Nanobody variants against a Bacteroidia endonuclease domain-containing protein

Target, an endonuclease domain-containing protein from Bacteroidia: MKYSEIKARASELRKNQTPSEKLLWQNLRKHKLIGKKFLRQHPIVYESRGNEHFFFVPDFYCAQVKLAVELDGKIHEKTIERDTHRDSILNSMGIRIVRINNEELMDMDSVLKRIELALKQ

Starting nanobody, numbered sequentially along the chain: QVQLQESGGGSVQPGGSLTLSCAASGYTSDDWYVGWFRQAPGKENEGVAAIFTEDGSATYADSVKGRFTISRDNAKDTVYLRMNSLKPEDTAIYYCASVDLTLPRPRSFHYWGQGTQVTVSS

The predicted pose of the binder on its target:
Amino acid sequence: MKYSEIKARASELRKNQTPSEKLLWQNLRKHKLIGKKFLRQHPIVYESRGNEHFFFVPDFYCAQVKLAVELDGKIHEKTIERDTHRDSILNSMGIRIVRINNEELMDMDSVLKRIELALKQ
Amino acid sequence: QVQLQESGGGSVQPGGSLTLSCAASGYTSDDWYVGWFRQAPGKENEGVAAIFTEDGSATYADSVKGRFTISRDNAKDTVYLRMNSLKPEDTAIYYCASVDLTLPRPRSFHYWGQGTQVTVSS
Repeated sequence: MKYSEIKARASELRKNQTPSEKLLWQNLRKHKLIGKKFLRQHPIVYESRGNEHFFFVPDFYCAQVKLAVELDGKIHEKTIERDTHRDSILNSMGIRIVRINNEELMDMDSVLKRIELALKQ
Repeated sequence: QVQLQESGGGSVQPGGSLTLSCAASGYTSDDWYVGWFRQAPGKENEGVAAIFTEDGSATYADSVKGRFTISRDNAKDTVYLRMNSLKPEDTAIYYCASVDLTLPRPRSFHYWGQGTQVTVSS
């Protein structure tokens, strides 16, 4: 994907925030969780081949500690498998991913404690 | 002042069905996160199902998937929990809870109902 297309896609994702993203964002925005800054839908390029870029767009990202947070909503279709190649590259870049199922949002205190523990590693 | 009132609880035999209602008063928006929680004797409170009233998207605990359905009627400020194929382990006090997503800190559910008893026994 071209860099301009990545920028346009990230902007669209930020504009079309889901209710679950909104709920978690209200708890992370403005440095609310132990003073750390999170960005919404911040594209991270993990591989480039010429002017073709492969990128990861986590729901939330803390650059200070390279921590990404993803909300995994229910999908009506067959299982979407994680790209283990992408995850291996991200891990080699020092980027850690915390995945939160939408059903876990019923206990936000537990979710925030999990993220906080990861931020402190 | 937001108040939540559950109704629809009762006793049924295994395999039976019940529908719980959570009627809210005092909502000033339609942007709420509403959940059903349950507490069985001697057990901790657990989340059962939740719905975002804005778009109707719903989530379920694994133990109730395929058997329970949460829905909303925003014109009545009411959320429903349809419970099918009930089992004895579903016996609990069921609580409705909500949080206003327009508030700056929707960390925990701010409003809770009084609870309604569901008993599933042969």

Every structure and outcome here is a computed view of the interface, and none is a laboratory measurement.

1. Q: What's changing the binder's aspartate 31 to glutamine likely to do to binding? A: Likely diminish it greatly. In the parent sequence, the best design so far, this CDR1 residue forms a salt bridge with the target's Lys22. Glutamine can hydrogen bond but has no charge, and the variant gets no reliable placement on the target. In this parent, the charge pair seems hard to spare.

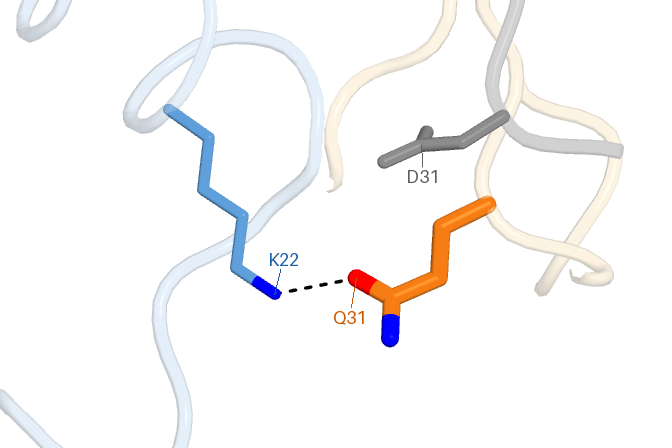
Aspartate 31 to glutamine beside Lys22, with the old side chain in gray, the new one in orange and target residues in blue. Throughout, dashed lines are the polar contacts of just the one model drawn; the description keeps to bonds found in a majority of the models.

2. Q: Give me a call on histidine 110 to glutamine, in the binder's CDR3: keep, cut, or indifferent? A: Cut; predicted binding worsens sharply. His110 has no lasting contact with the target, yet the variant's docking becomes uncertain. The contacts do not explain this, though the histidine may help shape the loop.

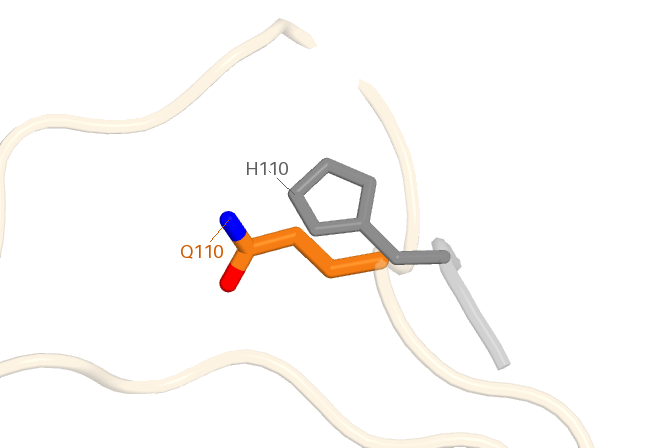
Histidine 110 to glutamine, with no target residue near enough to draw.

3. Q: Do aspartate 31 to glutamine, serine 57 to glutamate and proline 104 to serine together bring about stronger binding than the parent sequence has? A: No, predicted binding weakens. In the parent, Asp31 pairs with the target's Lys22, Ser57 in CDR2 has no regular partner, and the backbone of Pro104 in CDR3 hydrogen bonds to the target's Lys32. The variant has no clear binding position. The first edit already hurts alone, so little can be inferred about the other two.

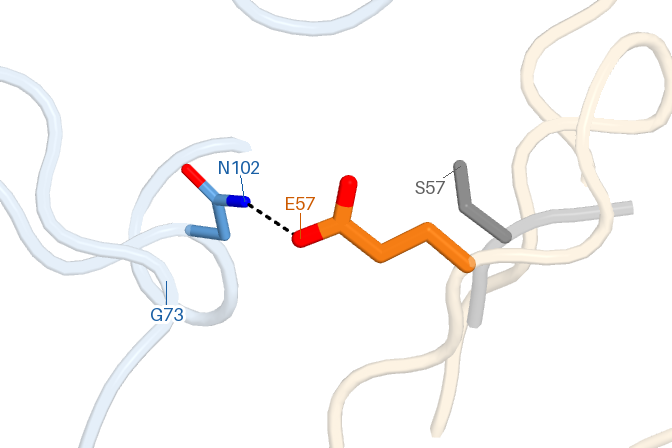
Serine 57 to glutamate, shown with the target's Gly73 and Asn102.

4. Q: What's aspartate 55 to leucine, in the binder's CDR2, likely to do to binding? A: Likely diminish it by a wide margin. Asp55 rests against the target's Pro19. Leucine might seem a natural partner for that nonpolar ring, but no dependable complex emerges. Perhaps the short, polar aspartate supports the loop's turn in a way leucine cannot.

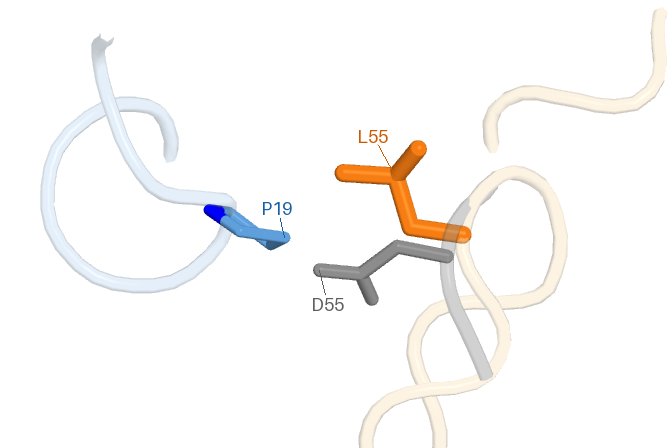
Aspartate 55 to leucine next to the target's Pro19.

5. Q: Keep, cut, or indifferent on the binder's aspartate 31 to proline? A: Cut; modelled binding worsens. Proline offers neither a charge nor a hydrogen-bonding side chain to the target's Lys22, and it restricts the CDR1 backbone. The placement is again unreliable, which fits the idea that this lysine needs a polar partner.

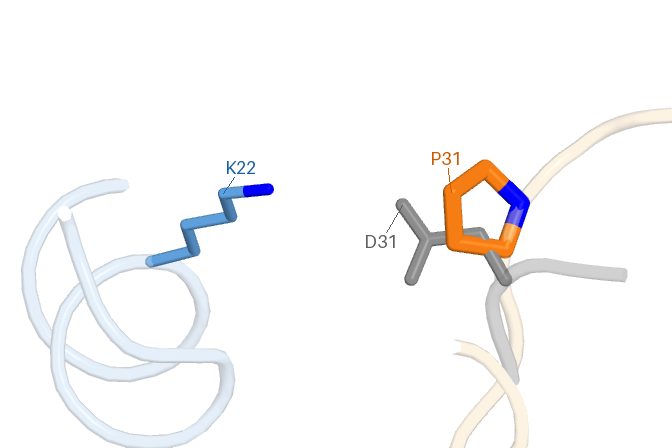
Aspartate 31 to proline near the target's Lys22.

6. Q: Does combining tyrosine 33 to phenylalanine, phenylalanine 52 to serine and proline 106 to glycine strengthen binding over the parent sequence? A: No, it is predicted to weaken greatly. In the parent, Tyr33 in CDR1 lies against the target's Leu23, Leu105 and Met106 and hydrogen bonds to the Met106 backbone. Phe52 in CDR2 covers the target's Pro19, Ser20 and Leu23, while Pro106 in CDR3 meets its Leu23 and Gln26. The variant finds no settled position. Removing two rings around Leu23 plausibly costs much nonpolar contact, but no single edit can be blamed.

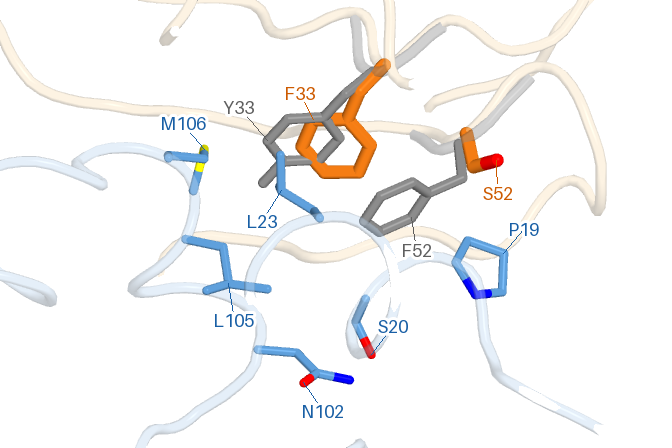
Tyrosine 33 to phenylalanine and phenylalanine 52 to serine, overlaid on the parent's pose, with target residues including Pro19, Leu23, Leu105 and Met106.

7. Q: What's the binder's phenylalanine 52 to arginine likely to do to binding? A: Likely reduce it severely. A flat ring lying on the target's Pro19, Ser20 and Leu23 gives way to a flexible, positive side chain, and the model cannot place the variant with confidence. A charge probably suits this largely nonpolar patch poorly, especially with the target's Lys22 nearby.

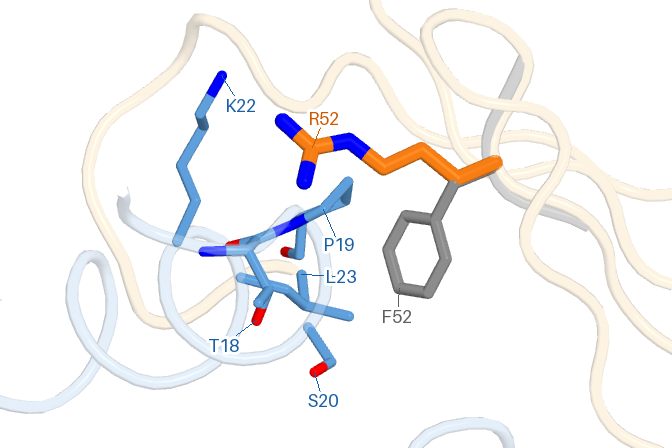
Phenylalanine 52 to arginine, overlaid on the parent's pose, with the target's Pro19, Ser20, Lys22 and Leu23.

8. Q: What's the call on leucine 103 to phenylalanine, in the binder's CDR3: keep, cut, or indifferent? A: Cut; expected binding falls steeply. Leu103 only grazes the target's Gln26, and with the larger ring there is no trustworthy arrangement of the two proteins. So faint a contact does not account for the loss; the ring may disturb the loop itself.

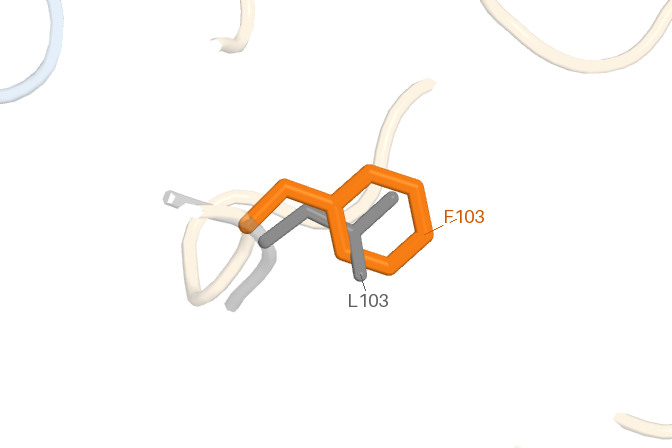
Leucine 103 to phenylalanine, with no target residue in drawing range.

9. Q: Does phenylalanine 52 to leucine make the binder hold more strongly than the parent sequence? A: No, computed binding is far weaker. Leucine keeps the position nonpolar, yet the fit over the target's Pro19, Ser20 and Leu23 gives way to an uncertain docking. Taken with the arginine result, this suggests that the site needs the ring's size and flat shape as well as its greasiness.

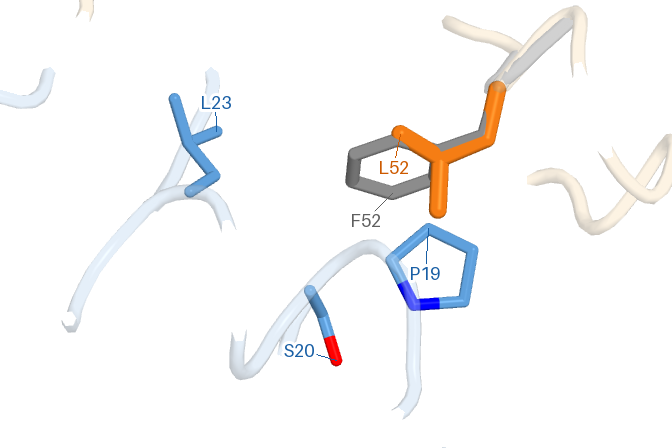
Phenylalanine 52 to leucine, overlaid on the parent's pose, beside the target's Pro19, Ser20 and Leu23.

10. Q: What's the binder's tyrosine 33 to phenylalanine, on its own, likely to do to binding? A: Likely enhance it. The ring still sits against the target's Leu23, Leu105 and Met106. The hydrogen bond to the Met106 backbone goes, while the binder's Thr59 in CDR2 gains one to the backbone of the target's Glu103. This nonpolar patch apparently values the ring more than the hydroxyl, so the loss in variant 6 more likely came from the accompanying edits. This variant becomes the parent sequence.

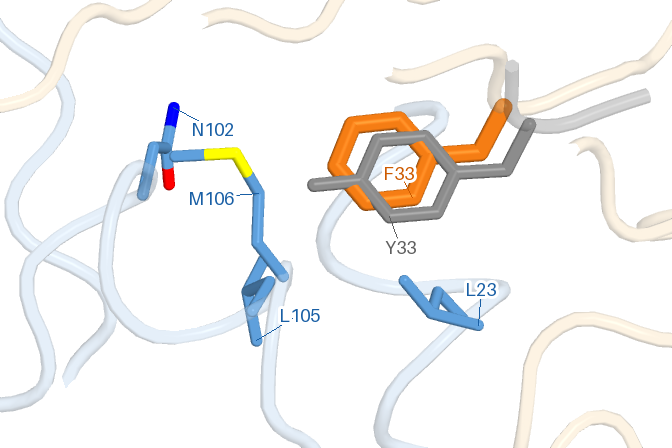
Tyrosine 33 to phenylalanine among the target's Leu23, Asn102, Leu105 and Met106.

11. Q: Give me a call on aspartate 31 to arginine, phenylalanine 52 to alanine and phenylalanine 109 to tyrosine together: keep, cut, or indifferent? A: Cut; predicted binding gets much worse, and no convincing complex forms. The binder's Arg31 would face the target's Lys22 with a like charge, and Ala52 lacks the ring that covered its Pro19, Ser20 and Leu23. In CDR3, Tyr109 adds a hydroxyl where phenylalanine touched the target's Met106. Any of these could contribute.

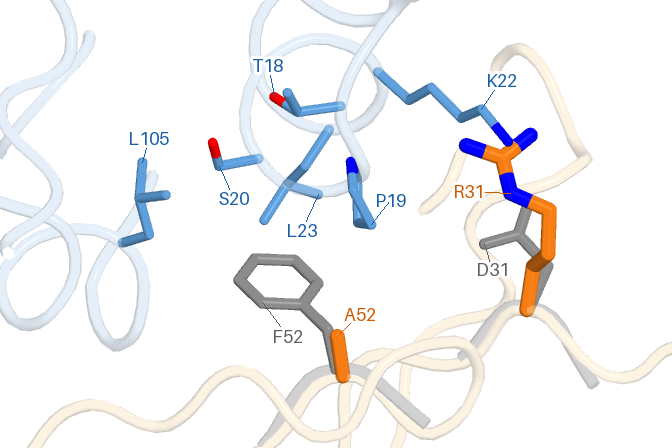
Phenylalanine 52 to alanine and aspartate 31 to arginine, overlaid on the parent's pose, with target residues including Pro19, Ser20, Lys22 and Leu23.

12. Q: Does the binder's proline 104 to serine, alone, bring about stronger binding than the parent sequence has? A: Yes, stronger binding is predicted. Serine makes the same backbone hydrogen bond to the target's Lys32 as proline did, so the contacts offer no explanation. A more flexible, polar residue may let CDR3 settle better against this target loop. The edit, also present in variant 3, now joins Phe33 in the parent sequence.

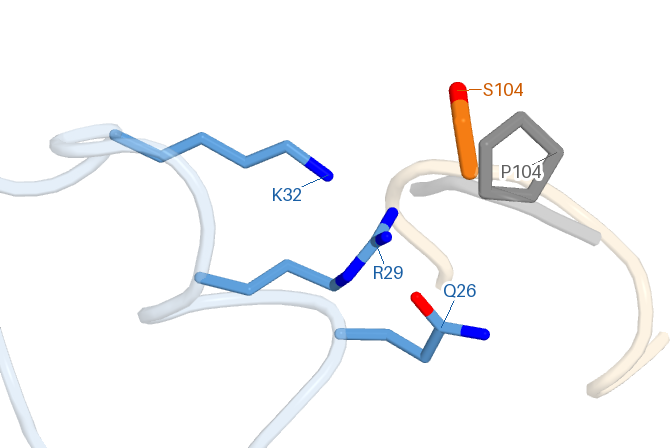
Proline 104 to serine with the target's Gln26, Arg29 and Lys32.

13. Q: What's alanine 50 to tyrosine, in the binder's CDR2, likely to do to binding? A: Likely diminish it drastically. Alanine's methyl group touches the target's Met106, which the binder's Phe33 and Phe109 also contact. With tyrosine, the placement becomes unreliable. There is probably no room for another ring around that methionine.

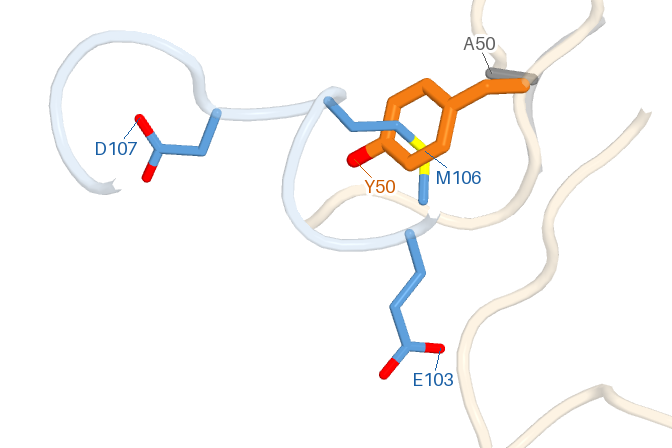
Alanine 50 to tyrosine, overlaid on the parent's pose, near the target's Glu103, Met106 and Asp107.

14. Q: Keep, cut, or indifferent on arginine 107 to tyrosine, in the binder's CDR3? A: Cut; modelled binding drops a long way. Arg107 forms a salt bridge with the target's Asp109 and lies along its Leu112, whereas tyrosine merely brushes its Asn27 and Met108. Elsewhere, the binder's Leu101 gains contact with the target's Pro19, but its Pro106 comes away from the target's Leu23. Arginine's reach and positive charge seem to anchor this side of the interface.

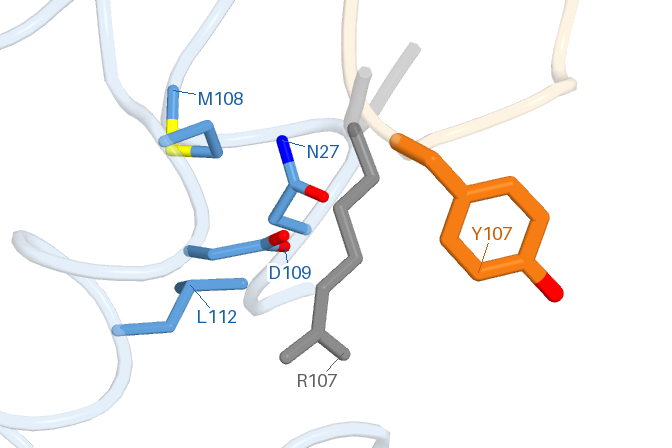
Arginine 107 to tyrosine with the target's Asn27, Met108, Asp109 and Leu112.

15. Q: Does the binder's proline 106 to methionine give stronger binding than the parent sequence? A: No, binding is expected to weaken. Methionine still meets the target's Leu23 and Gln26, but the backbone hydrogen bond that Pro106 makes to its Asn27 in this parent is gone. The salt bridge from the binder's Glu54 in CDR2 to the target's Lys22 also disappears. A long, flexible side chain may hold the backbone in place less well than a compact one.

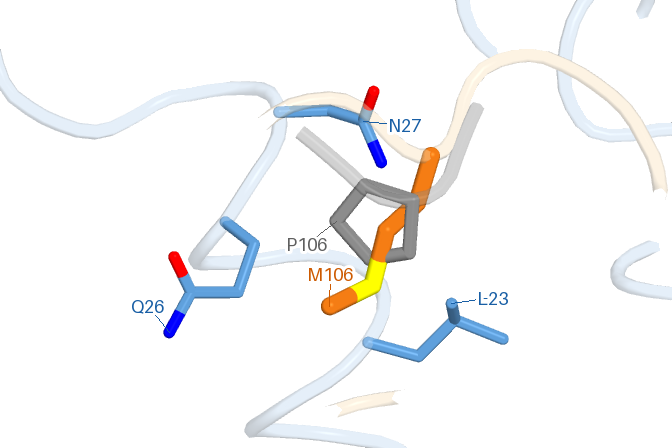
Proline 106 to methionine beside the target's Leu23, Gln26 and Asn27.

16. Q: What are aspartate 31 to histidine, aspartate 55 to arginine and arginine 105 to lysine together likely to do to binding? A: Likely diminish it heavily. In the parent, Asp31 pairs with the target's Lys22, Asp55 touches its Pro19, and Arg105 in CDR3 leans on its Lys32. The variant's position is left unresolved. Trading two acids for histidine and arginine may be unfavorable near Lys22, though the three effects cannot be separated.

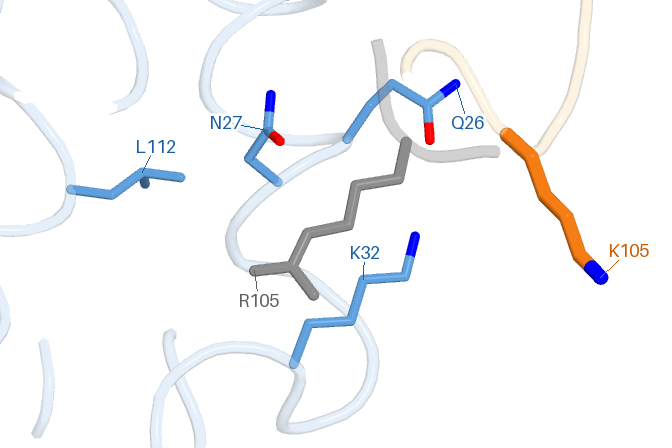
Arginine 105 to lysine, overlaid on the parent's pose, with the target's Gln26, Asn27, Lys32 and Leu112.

17. Q: Give me a call on aspartate 31 to glutamine, threonine 102 to asparagine and proline 106 to isoleucine together: keep, cut, or indifferent? A: Keep; predicted binding improves. The binder's Gln31 hydrogen bonds to the target's Lys22 in place of the salt bridge. So does its Asn102 in CDR3, where threonine had no steady contact. Ile106 retains the packing with the target's Leu23 and Gln26 and the backbone hydrogen bond to its Asn27. The binder's Leu101 now touches Lys22, and its Arg107 adds a salt bridge with the target's Glu116 and a backbone-to-backbone hydrogen bond with its Asp109. The binder's Glu54 loses its bridge to Lys22, as in variant 15, so that bridge appears dispensable here. Glutamine 31 hurt alone in the starting design and may work now because Asn102 shares the lysine, but no edit can be credited separately. All three enter the parent sequence.

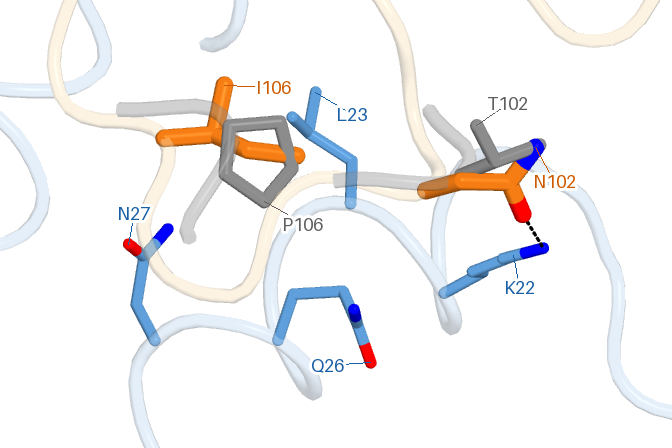
Proline 106 to isoleucine and threonine 102 to asparagine, with the target's Lys22, Leu23, Gln26 and Asn27.

18. Q: Do glutamine 31 to tryptophan, aspartate 55 to leucine and leucine 101 to tyrosine together bring about stronger binding than the parent sequence has? A: No, computed binding weakens greatly. In the parent, Gln31 hydrogen bonds to the target's Lys22, Asp55 touches its Pro19, and Leu101 in CDR3 fits against its Pro19, Lys22 and Leu23. The variant has no credible docking. Two large rings may crowd the lysine, and leucine 55 was already harmful alone, so the cause remains open.

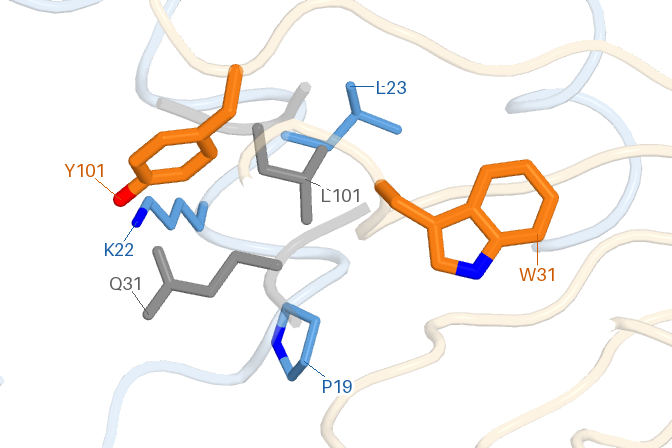
Leucine 101 to tyrosine and glutamine 31 to tryptophan, overlaid on the parent's pose, near the target's Pro19, Lys22 and Leu23.

The best design overall is variant 17: QVQLQESGGGSVQPGGSLTLSCAASGYTSDQWFVGWFRQAPGKENEGVAAIFTEDGSATYADSVKGRFTISRDNAKDTVYLRMNSLKPEDTAIYYCASVDLNLSRIRSFHYWGQGTQVTVSS

It differs from the start by Gln31, Phe33, Asn102, Ser104 and Ile106. It is predicted to bind far better than the starting nanobody, and its interface is modelled with confidence.

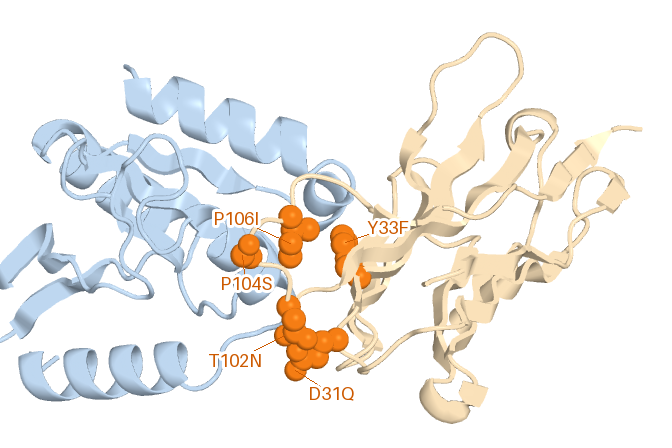
The final complex, with the target in pale blue, the binder in pale orange and side chains that differ from the start as orange spheres.

The predictions favor a closely fitted nonpolar core over the target's helical residues Pro19, Leu23, Leu105 and Met106. On the binder, that means phenylalanine at 33 and 52, leucine at 101 and a compact residue such as isoleucine or proline at 106. The small Ala50 joins Phe109 and the framework's Phe37 around the target's Met106.

Around that core, the predictions favor polar partners. The target's Lys22 takes either an acid at binder position 31 or, in the best design, the amides of Gln31 and Asn102. Its Asp109 and Glu116 suit arginine at binder position 107. The CDR3 backbone hydrogen bonds to the target's Gln26, Asn27 and Lys32, with serine preferred to proline at 104.

The changes to avoid, by these predictions, are losing the ring at 52, adding bulk at 50, removing the charge at 107, putting methionine at 106 and leaving the target's Lys22 short of polar partners. The binder's Asp55, Leu103 and His110 are also best left as they are, since the single edit tried at each carries a large predicted cost despite their modest or absent contacts.